# Tuning a nanobody against an Hpt domain

The target was an Hpt domain-containing protein from Planctomycetota, and the sequence may represent just one domain of it. The site lay mainly on helices, where nonpolar side chains sat among polar and charged ones, with a loop alongside. All structures and binding effects here were computed, not measured, and may be mistaken.

Target sequence: MIRLKNMDSVQPIYSQLACDPEIADIVDMFVSEIPGRVEKMLRQLNEKNWDELQRTAHQLKGSAGSYGFEPLSPSAHRVEQAIRNGEPEETIRQCVVELIDLCGQVRCGRPE

Starting nanobody: EVQLVESGGGLVQAGGSLRLSCVASGITLPDSFVAWYRQPPGNERDWVATIRGFTIYYADSVKGRFTVSRDNAKNTLYLQMNSLEPEDTATYYCWDVQNNIWGQGTLVTVSS

Predicted complex (target, then binder):
Amino acid sequence: MIRLKNMDSVQPIYSQLACDPEIADIVDMFVSEIPGRVEKMLRQLNEKNWDELQRTAHQLKGSAGSYGFEPLSPSAHRVEQAIRNGEPEETIRQCVVELIDLCGQVRCGRPE
Amino acid sequence: EVQLVESGGGLVQAGGSLRLSCVASGITLPDSFVAWYRQPPGNERDWVATIRGFTIYYADSVKGRFTVSRDNAKNTLYLQMNSLEPEDTATYYCWDVQNNIWGQGTLVTVSS
């Protein structure tokens, strides 16, 4: 009875394509690039570089879908939409934080 | 009401080590999105590391040399800096990303 419920509220996100050994290396590369994408979004947010932030979110939306990390795509889309709609900076920041939270859940390999 | 107070900066020789602290009030660090940034003299602020929950990201320039940790009981975030280089000379800030609150900064000077 020591296996307490995992107090980590973070649910891992695995690639829907993780079972394909030919794609595993590409998936690993995508996961390894996540820290750089997070840094880029934070810099763009801090500098209020909305055009570049919108482009970064757009690229992440497309690549996440292509590599089987589809749960990231709606969150990336919300960042794009918040910028396109001219929403307040606080709203854009919240959307970016949400996207980065999902980025933190992304994992190599397969669910156990 | 959110306050972040950095401390621990100072003069250190190249190759040395230093540990910075960021004491938070008005927020609970395990539930927060906090980052370390640094501003070299005369330059823009650069991202160093981000902590969200149990996920920590590092900038490539500090990876392997800097370690972030959190003491939840003291509501304090730490930045352990090892193998310091003159290029690490900067004022170091912690940033509450969600609330857009910065600390006052602590100066680190790395001499040759």

Numbering runs sequentially along each chain, without an antibody scheme. All mutations were in the binder, and each mutant was built from and compared with the current lead, initially the starting nanobody.

## Trp95 to Leu, Val97 to Asp and Gln98 to Asn

This mutant came out far behind in the prediction. In CDR3, Trp95 had rested against target Leu42 and Asn46, while Val97 touched Leu42 and hydrogen-bonded through its backbone to target Arg93. Gln98 was peripheral. The mutant could not be placed reliably, perhaps because a smaller side chain and a new charge covered Leu42 poorly.

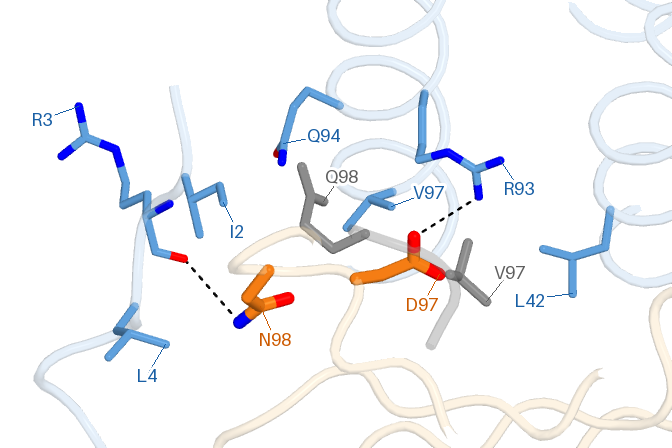
Val97 to Asp and Gln98 to Asn near target Leu42, Arg93 and Gln94, with old side chains gray, new ones orange and target residues blue. Each close-up shows one of several predicted models, with close polar atoms joined by dashes; the discussion ignores those that don't recur across predictions.

## Tyr57 to Val, Val97 to Glu, Gln98 to Glu and Asn100 to Trp

Predicted affinity was much lower, and the binding mode became uncertain. Tyr57 in CDR2 had covered target Ile34, Pro35 and Val38 and hydrogen-bonded to the backbone of Cys103 and Gly104. Binder Asn100 had leaned on target Arg93. With CDR2 and CDR3 disturbed together, no single mutation could be blamed.

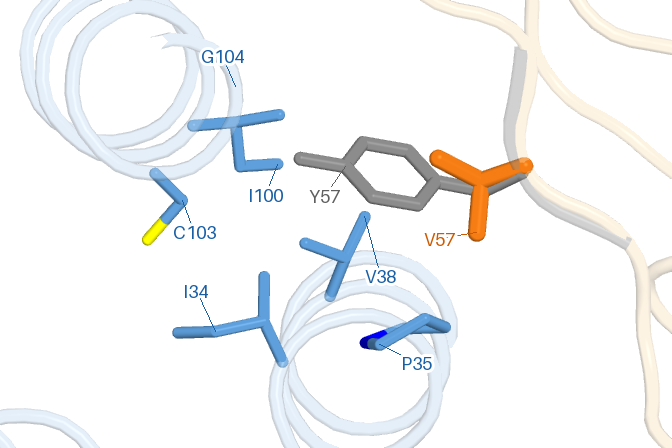
Tyr57 to Val, overlaid on the earlier pose, near target Ile34, Pro35 and Val38.

## Phe33 to Ile, Thr50 to Lys, Phe54 to Arg and Val97 to Tyr

The calculation strongly disfavored this combination and found no dependable pose. Phe33 in CDR1 had met target Leu42, Val97 and Ile100; Thr50 only grazed Leu42, and Phe54 had no regular partner. A lysine and a bulky tyrosine may have suited this nonpolar patch badly.

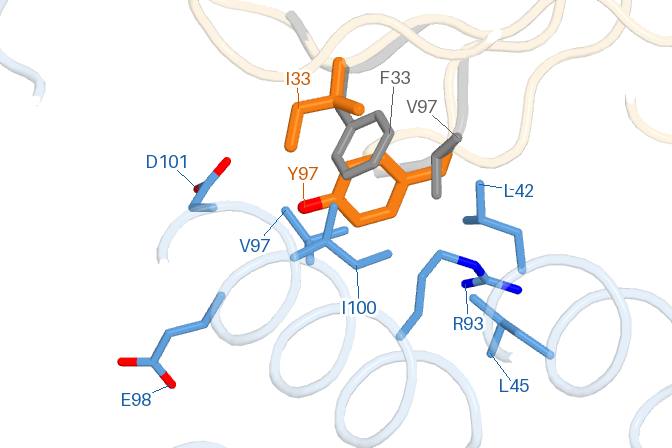
Val97 to Tyr and Phe33 to Ile, overlaid on the earlier pose, near target Leu42, Val97 and Ile100.

## Tyr57 to Arg

On its own, this mutation was expected to hurt greatly. The ring's contacts with target Ile34, Pro35 and Val38 gave way to an uncertain binding mode. Arginine's charge is costly to bury, which probably made it a poor partner for that greasy surface.

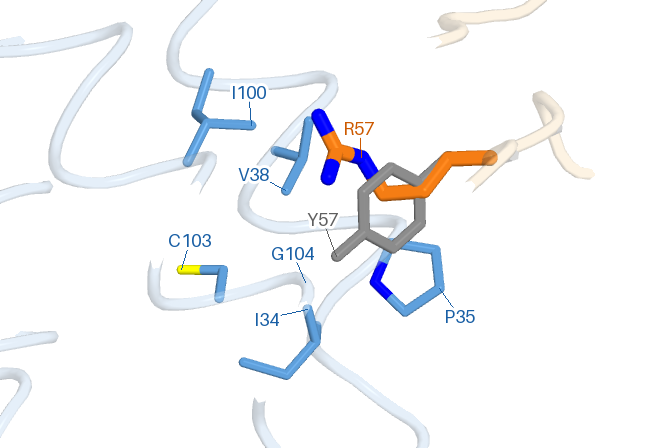
Tyr57 to Arg, overlaid on the earlier pose, near target Ile34, Pro35 and Val38.

## Gly53 to Asn and Tyr57 to Ile

This pair came out ahead in the prediction and became the current lead. Ile57 touched target Gly104, giving up tyrosine's hydrogen bonds and wider contacts, while position 53 stayed out of steady contact. Framework Trp47 gained target Val38 and Leu42, and binder Arg52 traded its salt bridge with target Asp101 for packing against target Val97. Better nonpolar packing may have outweighed the polar losses.

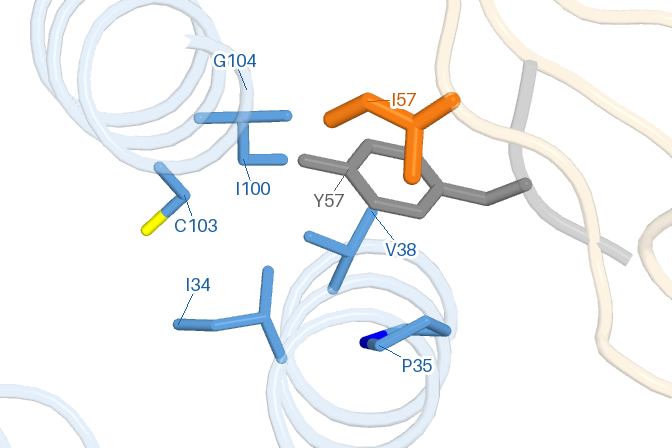
Tyr57 to Ile near target Pro35, Val38 and Gly104.

## Tyr58 to Leu

The mutant scored below the current lead in predicted binding. Both side chains merely brushed target Pro35, and binder Arg52 even regained its salt bridge to target Asp101. The contacts did not explain the decline.

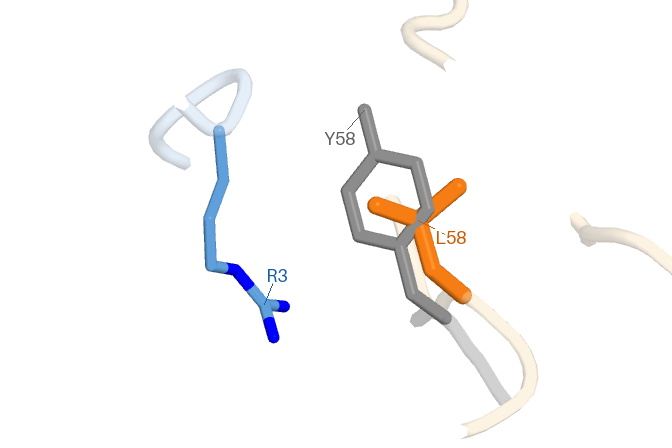
Tyr58 to Leu, shown with target Arg3.

## Phe33 to Lys and Ile51 to Val

These mutations left predicted affinity far lower. Phe33 had sat against target Val97 and Ile100, but the nanobody now docked differently, with Lys33 meeting target Pro21 and Glu22 and forming a salt bridge to Asp25. Position 51 had no steady contact either way. A charge at 33 plausibly made the original nonpolar site unattractive.

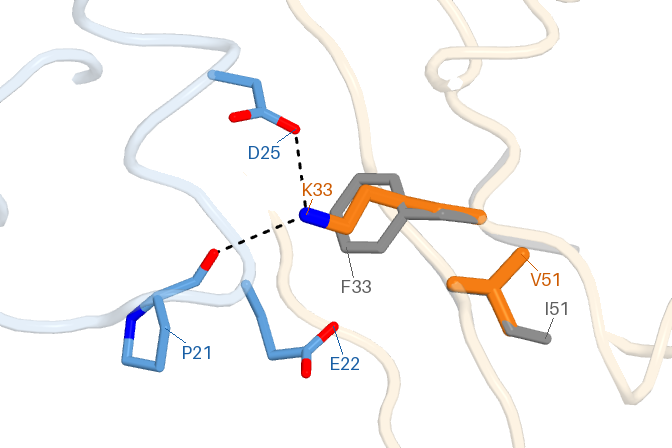
Phe33 to Lys and Ile51 to Val near target Pro21, Glu22 and Asp25, with the old binder overlaid on the new pose.

## Ile51 to Phe, Ile57 to Val and Val97 to Ile

The trio fell far behind in the calculation. Binder Ile97 kept valine's contacts, Phe51 stayed off the target, and position 57 shifted from target Gly104 to Pro35. Binder Arg52 recovered its salt bridge with target Asp101, again without a predicted benefit. These modest changes did not account for so large a drop.

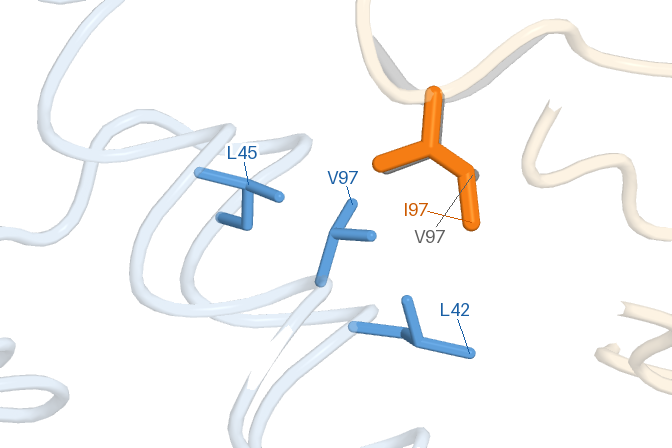
Binder Val97 to Ile near target Leu42, Leu45 and Val97.

## Arg52 to Lys

This mutation was favored by the calculation and was carried forward. Arginine had pressed against target Val97, whereas lysine only skimmed Val97 and Asp101. The slimmer side chain may have fitted more easily while keeping a positive charge near the acid, though no new contact explained the gain.

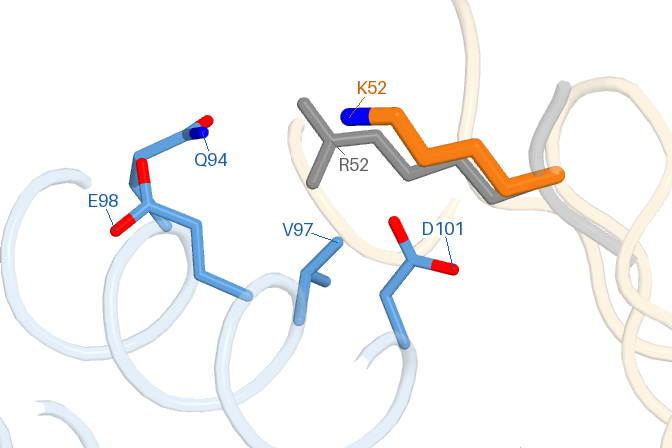
Arg52 to Lys near target Val97, Glu98 and Asp101.

## Pro30 to Ser, Phe33 to Leu and Ile56 to Lys

Predicted affinity was higher, making this mutant the current lead. Leu33 preserved the nonpolar contacts with target Val97 and Ile100, while positions 30 and 56 had no steady partners. Binder Lys52 settled against target Val97 and Ile57 reached target Pro35 and Val38, although binder Val97 lost touch with target Val97. The smaller leucine may have allowed closer seating, but its contribution was not isolated.

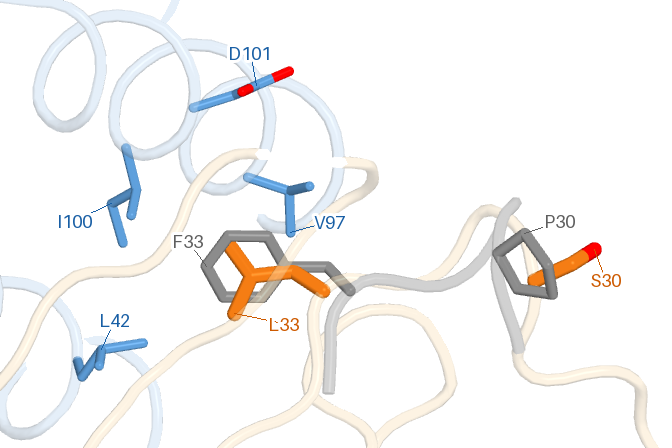
Phe33 to Leu and Pro30 to Ser, shown with target Leu42, Val97 and Ile100.

## Phe54 to Val, Lys56 to Tyr, Tyr58 to Phe and Trp95 to Leu

The mutant scored far below the current lead, with no reliable predicted pose. Phe54 had by now lain along the target loop at Met7, Asp8 and Ser9, while positions 56 and 58 offered little contact. Removing Trp95 from target Leu42 and Asn46 had again accompanied a steep fall, making it a suspect.

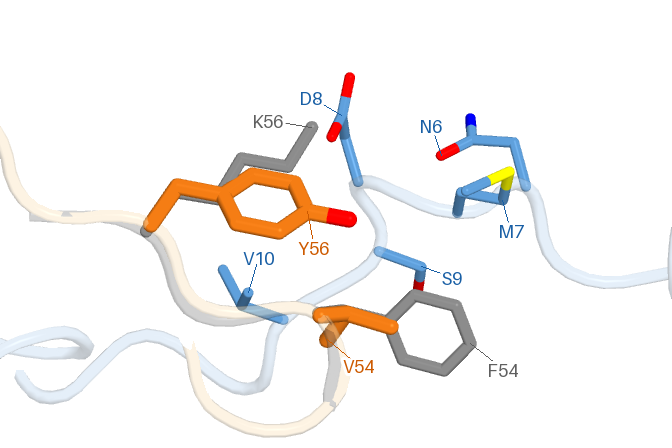
Phe54 to Val and Lys56 to Tyr, overlaid on the earlier pose, near target Met7, Asp8 and Ser9.

## Thr50 to Lys, Phe54 to Tyr, Ile57 to Arg and Val97 to Leu

Together these were expected to hurt badly, and no clear binding mode emerged. Ile57 had covered target Pro35, Val38 and Gly104, and Thr50 had bordered target Leu42 and Ile100. Both were replaced by charged residues beside nonpolar surface. Arg57 was a likely contributor, given its earlier result alone.

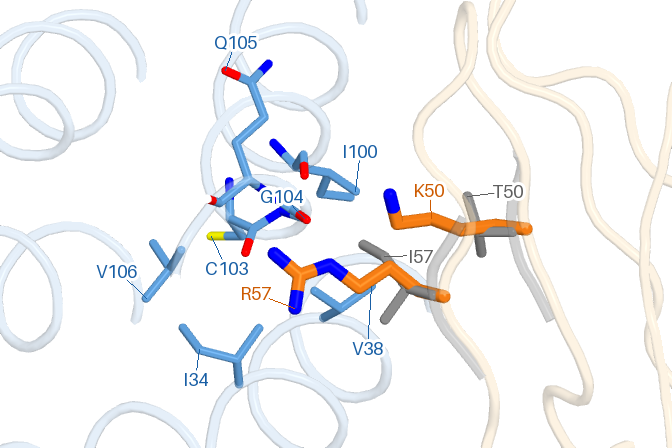
Ile57 to Arg and Thr50 to Lys, overlaid on the earlier pose, near target Val38, Ile100 and Gly104.

## Phe54 to Ala and Ile57 to Tyr

The calculation heavily disfavored this pair. Ala54 let go of the target loop, while Tyr57 touched target Pro35 and Val38 and hydrogen-bonded to the Gly104 backbone. Binder Lys52 lost target Val97, and Thr55 lost its hydrogen bond to target Asp101. Either mutation might have unsettled CDR2.

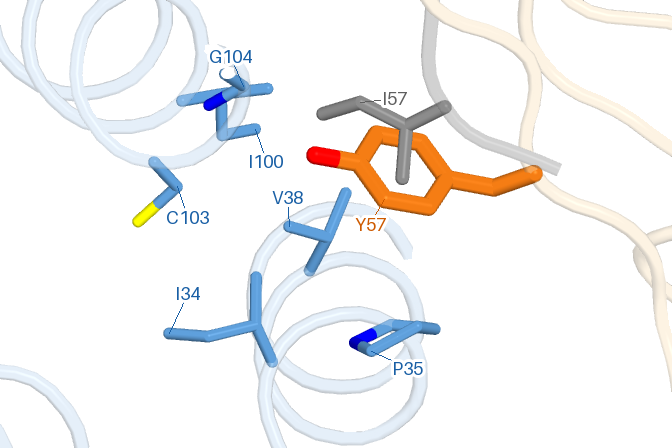
Ile57 to Tyr near target Pro35, Val38 and Gly104.

## Thr55 to Asn

Predicted affinity was about the same, so the current lead stayed. Like threonine, asparagine hydrogen-bonded to target Asp101 and touched Gly104. Its amide also reached the Asp101 backbone, and binder Ile57 gained target Cys103. A new hydrogen bond often just replaces one to water, which may explain the tie.

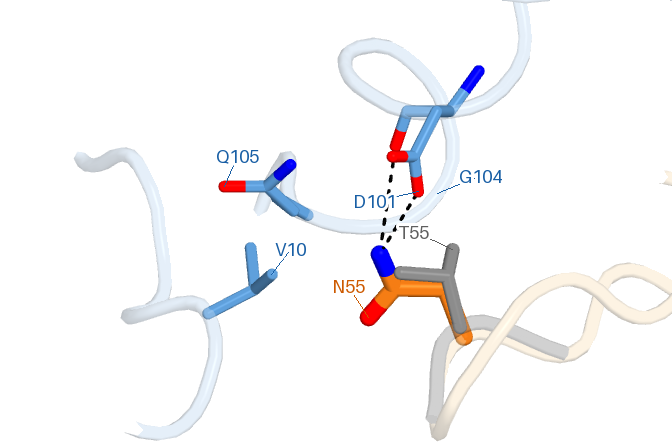
Thr55 to Asn near target Asp101, Gly104 and Gln105.

## Leu33 to His, Thr55 to Phe, Ile57 to Thr and Trp95 to Gly

This mutant came out far behind in the prediction. The nanobody moved: His33 and Gly95 had no lasting contacts, Phe55 lay against target Ile26 and Met29, and Thr57 grazed Met29. Stripping away so much nonpolar packing, along with the hydrogen bond to target Asp101, probably left little to hold the original pose.

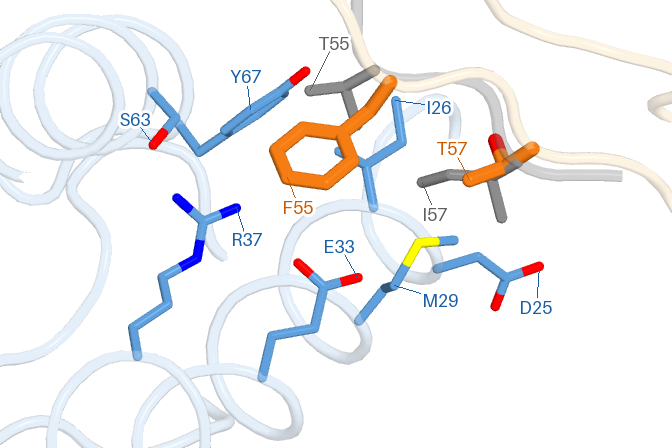
Thr55 to Phe and Ile57 to Thr near target Ile26 and Met29, with the old binder overlaid on the new pose.

## Phe54 to Ala

The mutant scored level with the current lead in predicted binding and was not kept. Alanine retained target Ser9 but gave up Met7 and Asp8, so the ring's loop contacts appeared dispensable. This pointed to Tyr57 as the main problem when the two mutations were paired earlier.

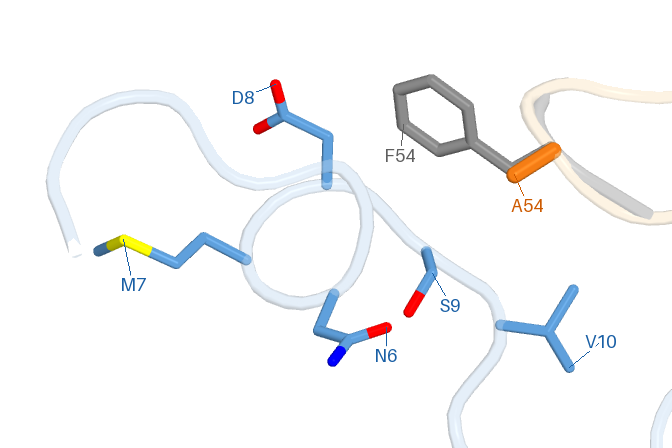
Phe54 to Ala near target Met7, Asp8 and Ser9.

## Asn53 to Gly, Lys56 to Arg, Ile57 to Val and Val97 to Thr

Predicted affinity was far lower, with no trustworthy placement. Asn53 had only brushed target Asp101, and Lys56 had no regular partner. Shortening Ile57 may have weakened packing around target Val38, while Thr97 put a hydroxyl where valine had met target Leu42.

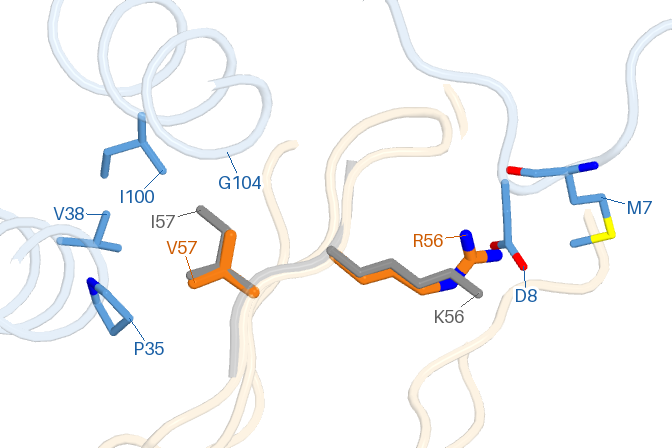
Ile57 to Val and Lys56 to Arg, overlaid on the earlier pose, near target Pro35, Val38 and Gly104.

## Asp31 to Gly, Phe54 to Ala, Thr55 to Asn and Gln98 to Thr

The calculation favored this mutant, which became the current lead. Ala54 and Asn55 repeated their earlier contacts, and position 31 stayed off the target. Thr98 gave up glutamine's hydrogen bond to target Gln94. Binder Lys52 gained a salt bridge to target Asp101, and Ile57 reached target Cys103. Since Ala54 and Asn55 were each neutral alone, the gain presumably came from Gly31, Thr98 or the combination.

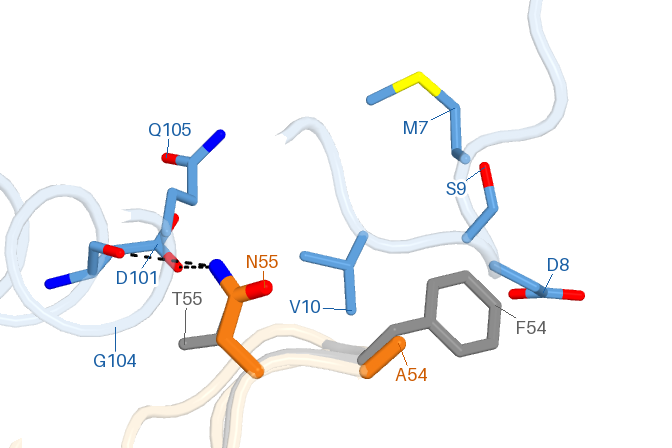
Thr55 to Asn and Phe54 to Ala near target Ser9, Asp101 and Gly104.

## The resulting nanobody

That last mutant was the best overall, far ahead of the start in predicted affinity and with a confidently modelled interface. It carried Ser30, Gly31, Leu33, Lys52, Asn53, Ala54, Asn55, Lys56, Ile57 and Thr98.

Final sequence: EVQLVESGGGLVQAGGSLRLSCVASGITLSGSLVAWYRQPPGNERDWVATIKNANKIYADSVKGRFTVSRDNAKNTLYLQMNSLEPEDTATYYCWDVTNNIWGQGTLVTVSS

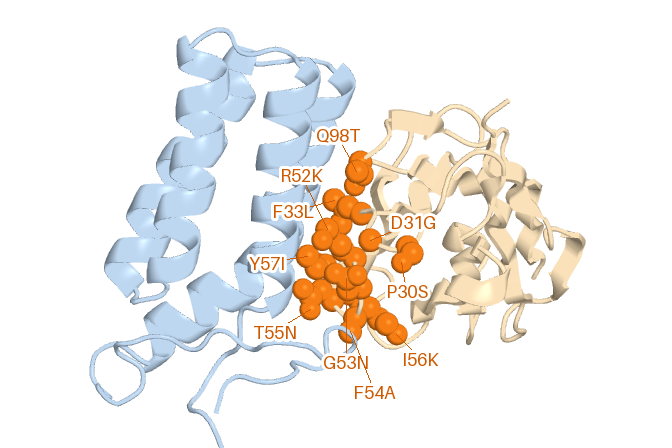
The final complex, with the target pale blue, the binder pale orange and side chains that differ from the start as orange spheres.

## What this target wants from a binder

The predictions favored nonpolar side chains across the helices: binder Leu33 against target Val97 and Ile100, Ile57 against target Pro35, Val38, Cys103 and Gly104, and Trp47, Trp95 and Val97 around target Leu42. Every mutant altering binder Trp95 or Val97 fell far behind, though neither was changed alone.

Near target Asp101, the calculation preferred lysine to arginine at binder position 52 and accepted a small hydrogen-bonding residue, threonine or asparagine, at 55. Alanine sufficed at 54, and Tyr58 was better kept than swapped for leucine.

The predictions argued against arginine or a return to tyrosine at 57 and, less directly, against valine there or charges at 33, 50 and 97. An added salt bridge or hydrogen bond did not by itself promise higher predicted affinity.